# Designing an antibody Fv against an HxlR-type helix-turn-helix protein

The starting design is an antibody Fv set against a helix, strand and loop surface of an HTH hxlR-type domain-containing protein from Actinomycetes.

Target: MVGHAPARDQDDGPLADCPDSALVPPGHEPHCPVDITIATLGGRWTPLVLREFLRRGQATYSELSAALPALSDKVLSDRLAQLTSAGVIERHRTPGWPPRVRYLLTSQGRALEPVVRSMWEWGTARRDALS

Starting design: VH: EVQLVQSGAEVKKPGASVKVSCKASGYTVIHYEMYWVRQAPGQGLEWIGEIEYPTGIANFNEKFKSRATLTVDTSTSTAYLELSSLRSEDTAVYYCARMDDEFYWGQGTLVTVSS VL: DIQMTQSPSSLSASVGDRVTITCKASQNINNYLAWFQQKPGKAPKGLIRSASTLLSGVPSRFSGSGSGTDFTLTISSLQPEDFATYYCQQAYQEPLTFGQGTKVEIK

Binder residues carry VH or VL and are numbered sequentially along each chain; unprefixed residues are the target's. VH E33, VH E50 and VL E94 form salt bridges with the strand residues R91 and R93, and VH E52 pairs with R91. CDR-H2 rests against the helical Y61 and S77, while VL and CDR-H3 gather around the loop bearing W97.

No experiment stands behind these structures or binding outcomes; all are predictions.

## 1. VL A91G

Problem: Does VL A91G affect binding?

Solution: It seems to: predicted binding weakens. The CDR-L3 alanine packs against W97, and with glycine no reliable pose emerges. Losing the methyl may leave a gap or loosen the loop.

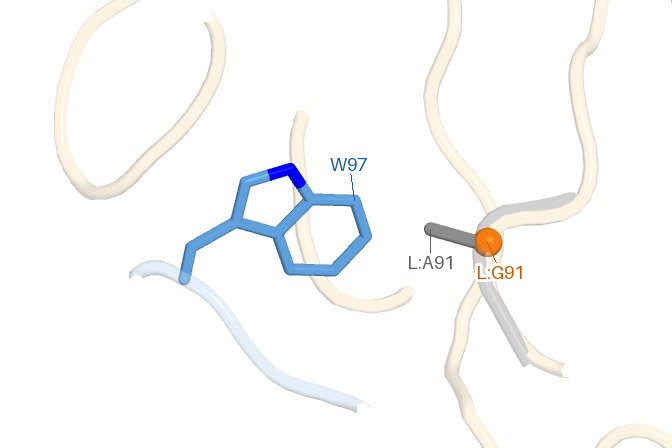
VL A91G near W97, with the old side chain gray, the new orange and target residues blue. These views use one predicted model apiece and draw its polar contacts as dashes; the discussion ignores those that don't recur across predictions.

## 2. VL E94Y

Problem: Does VL E94Y make the binder stick better?

Solution: No, predicted binding stays roughly level. Tyrosine trades the salt bridges to R91 and R93 for a hydrogen bond to R93 and packing on R93 and P95. VH E33 gains packing on R93, while some CDR-H2 contacts lapse. The charge appears replaceable.

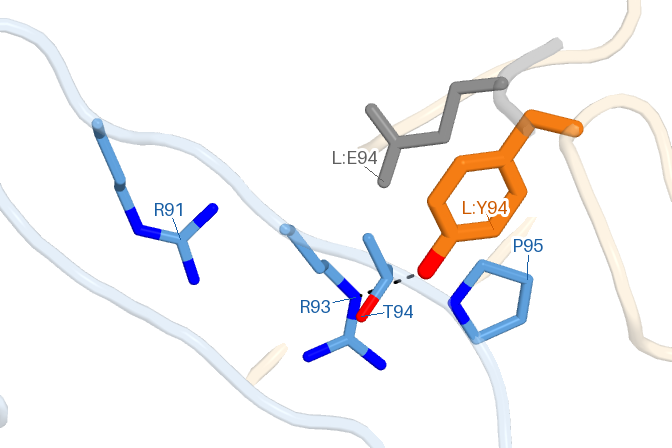
VL E94Y with R91, R93, T94 and P95.

## 3. VH F103Y + VL S50Y

Problem: What is the binding consequence of VH F103Y + VL S50Y?

Solution: Reduced binding is predicted. Both original residues lie against W97, and the variant has no dependable pose. The added hydroxyl, the added ring or both may crowd the tryptophan.

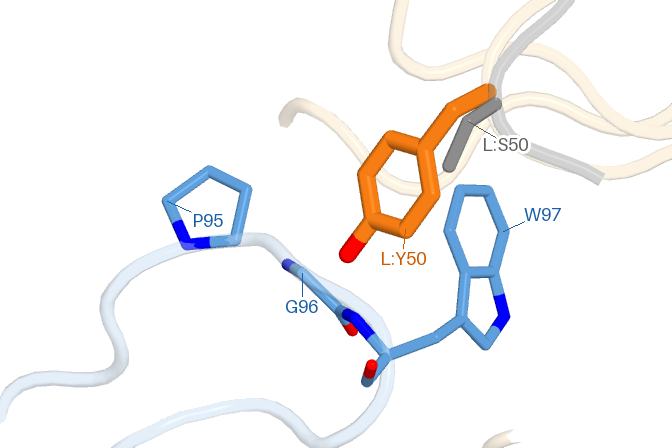
VL S50Y with P95, G96 and W97.

## 4. VL Y32F

Problem: Is VL Y32F an upgrade over the working design?

Solution: No, it is a predicted sideways move. The CDR-L1 ring keeps its packing on P95 and G96 but leaves W97. The hydroxyl seems to add little.

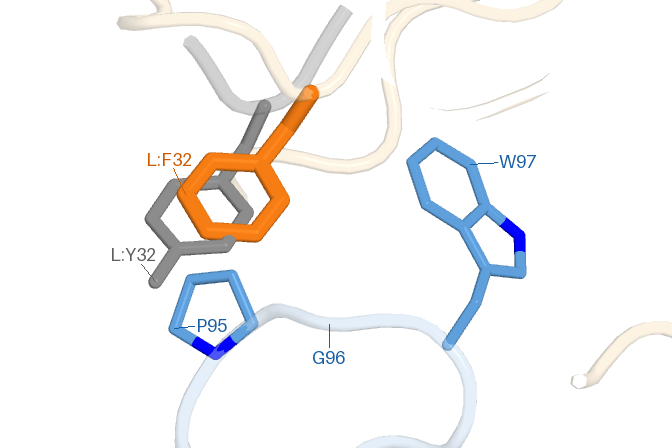
VL Y32F with P95, G96 and W97.

## 5. VL A91F

Problem: Does binding rise after VL A91F?

Solution: No, computed binding falls. Replacing the methyl against W97 with a ring leaves the pose uncertain. Since glycine also fares worse, the space probably suits something alanine-sized.

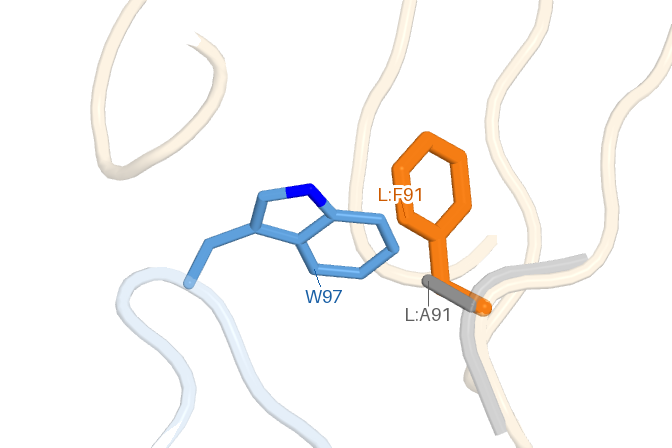
VL A91F beside W97.

## 6. VH F103H

Problem: Does VH F103H affect binding?

Solution: It seems to: modelled binding weakens, and no convincing pose remains. Histidine is smaller and more polar than phenylalanine, so it may cover the indole of W97 less well.

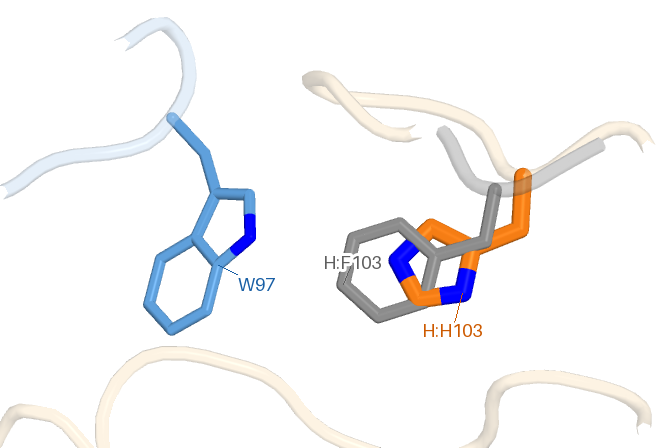
VH F103H beside W97.

## 7. VH D100S

Problem: Does VH D100S make the binder stick better?

Solution: Yes, predicted binding improves. Serine keeps this CDR-H3 position's packing on P98; VH H31 gains Y61, and VL S50 loses W97. A neutral residue may be easier to place against nonpolar proline than a carboxylate. This becomes the working design.

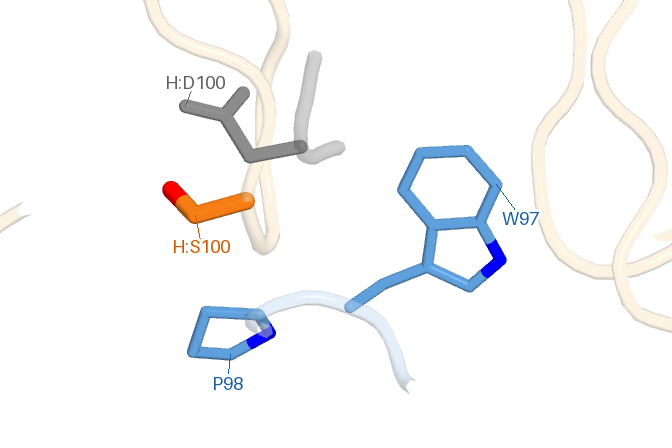
VH D100S with W97 and P98.

## 8. VL A91G

Problem: What does VL A91G do to binding with VH S100 in place?

Solution: Reduced binding is again predicted. Glycine only grazes P95, G96 and W97. VL R49 gains a hydrogen bond to the W97 backbone, but VL E94 loses its salt bridge to R93. The methyl still seems useful.

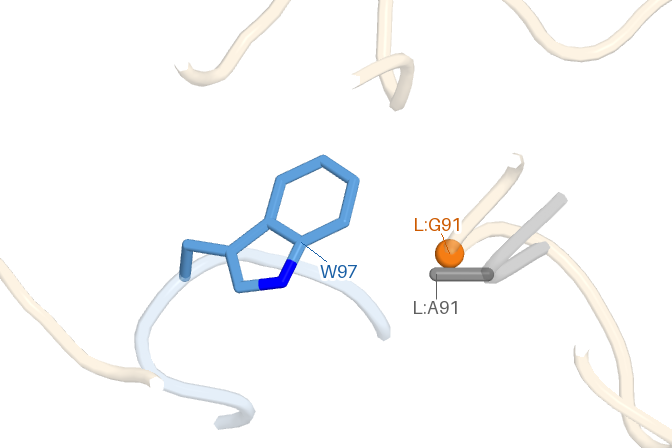
VL A91G beside W97.

## 9. VL L33K

Problem: Is VL L33K an upgrade?

Solution: No, it is a predicted downgrade. Both side chains scarcely reach W97, and VL Y92 gains packing on P95. This position usually points into the VL core, where a charge could unsettle CDR-L1.

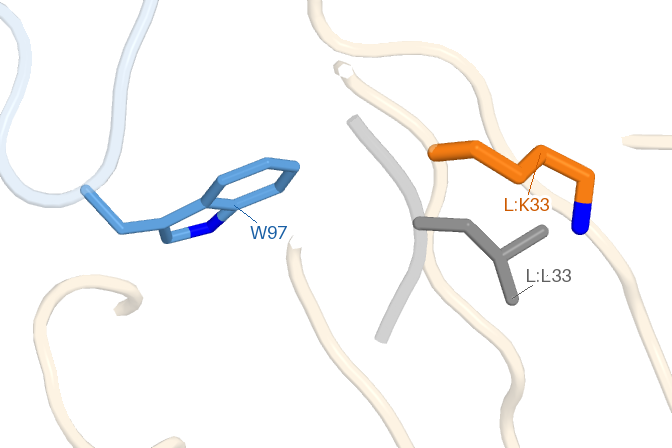
VL L33K near W97.

## 10. VH P54D

Problem: Does binding rise after VH P54D?

Solution: No, predicted binding falls sharply. In the working design the proline packs on Y61 and D73; with aspartate there is no trustworthy pose. Repulsion from D73 and a less rigid CDR-H2 are plausible causes.

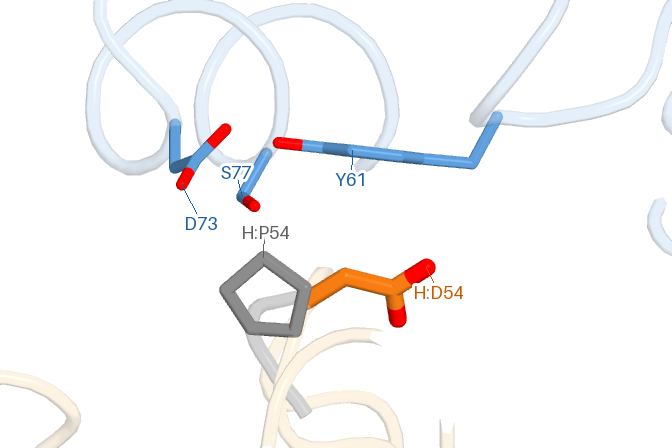
VH P54D with Y61, D73 and S77.

## 11. VL L33M

Problem: Does VL L33M affect binding?

Solution: It seems to: computed binding weakens. The faint contact with W97 is unchanged and offers no explanation. Methionine is neutral, so charge alone cannot account for this position's sensitivity; leucine's shape may support the loop.

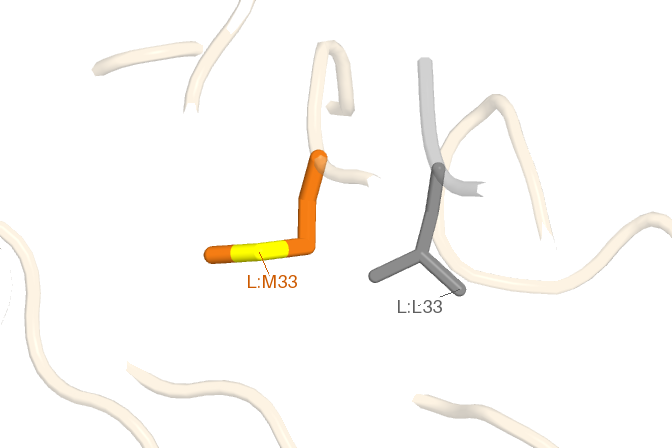
Close-up of VL L33M.

## 12. VH Y35E + VL E94L

Problem: Does VH Y35E + VL E94L make the binder stick better?

Solution: Yes, predicted binding improves. VH Y35 only brushes R93 and P99 by now, and its replacement makes no lasting target contact. VL L94 swaps a salt bridge to R93 for packing, plausibly along the arginine's nonpolar stem. Neither substitution can be credited alone, and both enter the working design.

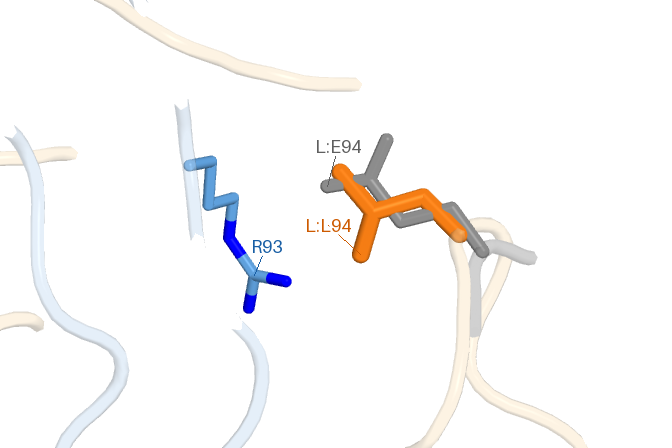
VL E94L beside R93.

## 13. VL Y32P + VL L94R

Problem: What is the binding consequence of VL Y32P + VL L94R?

Solution: Greatly reduced binding is predicted, with no credible pose. Proline removes the ring lying on P95 and G96, while arginine puts positive charge where leucine met R93. Either could be responsible.

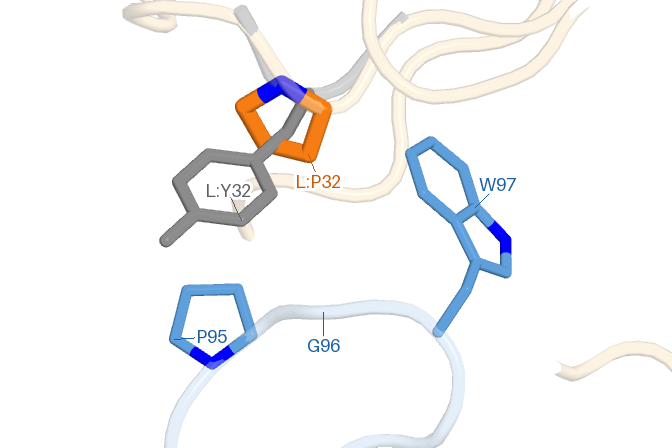
VL Y32P with P95, G96 and W97.

## 14. VH I30N

Problem: Is VH I30N an upgrade?

Solution: Yes, it is a predicted upgrade. The CDR-H1 isoleucine has no stable target contact, whereas asparagine just reaches D73. Elsewhere, VH I57 gains packing on Y103 and VL S50 a hydrogen bond to W97. A polar amide may suit this acidic edge, though the benefit could be indirect. The working design keeps it.

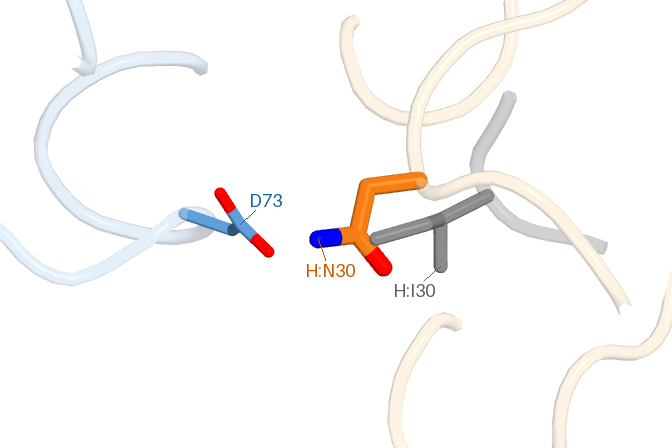
VH I30N near D73.

## 15. VH E33Y + VL L33I

Problem: Does binding rise after VH E33Y + VL L33I?

Solution: No, modelled binding falls. Tyrosine turns the R91 salt bridge into a hydrogen bond, keeps P99 and adds V101. VH E50 loses packing on R93, and VH E52 loses its R91 packing and Y103 hydrogen bond. VL I33 remains marginal to W97, but other substitutions there also hurt, so the tyrosine cannot be singled out.

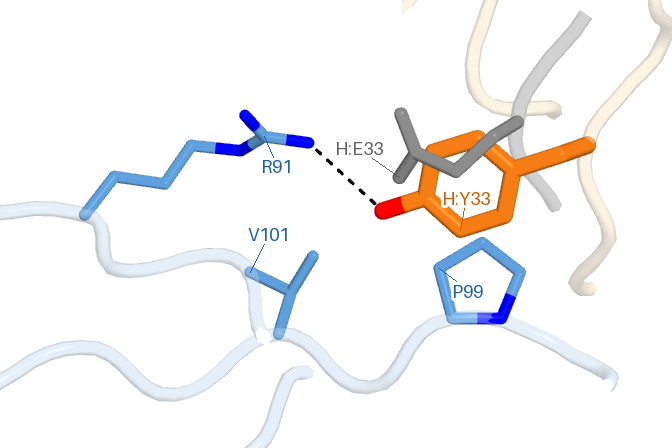
VH E33Y with R91, P99 and V101.

## 16. VL Q89W

Problem: Does VL Q89W affect binding?

Solution: It doesn't appear to: the prediction is about level. Neither residue at this CDR-L3 position holds a target contact, so the larger ring seems tolerated without helping.

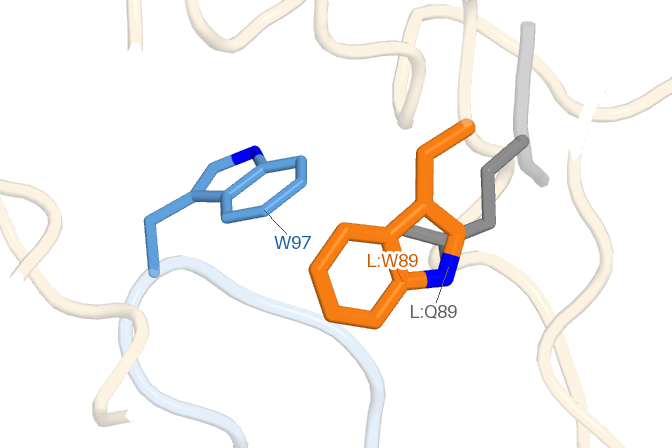
VL Q89W near W97.

## 17. VH M99I

Problem: Does VH M99I make the binder stick better?

Solution: No, expected binding stays roughly where it was. Both residues pack on W97, suggesting that either hydrophobic shape serves this part of CDR-H3. The working design keeps methionine.

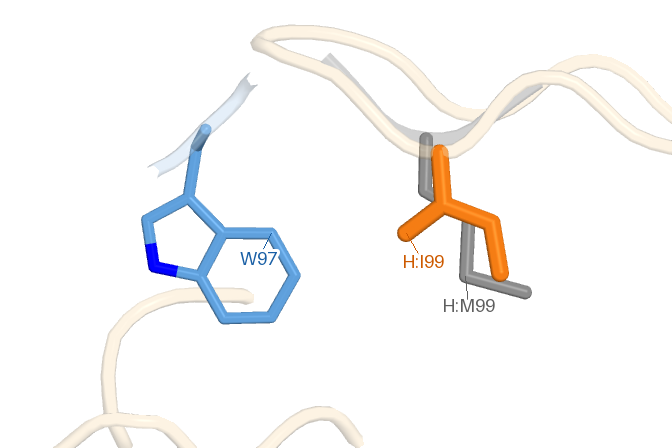
VH M99I beside W97.

## The final design

The best design is variant 14, carrying VH I30N + VH Y35E + VH D100S + VL E94L. Its predicted binding is far better than the start's, with moderate confidence in the modelled interface.

Final design: VH: EVQLVQSGAEVKKPGASVKVSCKASGYTVNHYEMEWVRQAPGQGLEWIGEIEYPTGIANFNEKFKSRATLTVDTSTSTAYLELSSLRSEDTAVYYCARMSDEFYWGQGTLVTVSS VL: DIQMTQSPSSLSASVGDRVTITCKASQNINNYLAWFQQKPGKAPKGLIRSASTLLSGVPSRFSGSGSGTDFTLTISSLQPEDFATYYCQQAYQLPLTFGQGTKVEIK

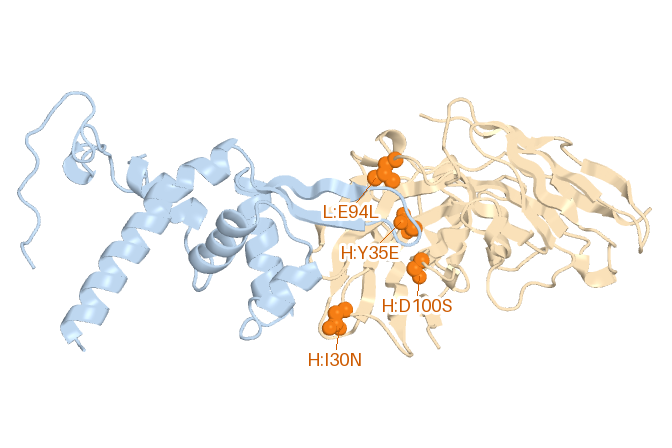
The final complex, with the target pale blue, the binder pale orange and substituted side chains as orange spheres.

## What this target wants

The predictions favor a snug, largely nonpolar pocket for W97: alanine at VL 91, phenylalanine at VH 103 and methionine or isoleucine at VH 99, with VL S50 supplying a hydrogen bond. Along the same target loop, they favor an aromatic ring at VL 32 against P95 and G96, and serine at VH 100 against P98.

At R91 and R93, the favored design keeps glutamates at VH 33, VH 50 and VH 52, while VL 94 can be neutral and pack on R93. On the helical side, it keeps VH P54 and VH T55 against Y61, with asparagine at VH 30 near D73.

The predictions argue against glycine or a bulky ring at VL 91, histidine at VH 103, aspartate at VH 54 and replacing VL L33. Tyrosine at VH 33, VH 103 or VL 50, proline at VL 32 and arginine at VL 94 are suspect, though each appears only in a paired substitution.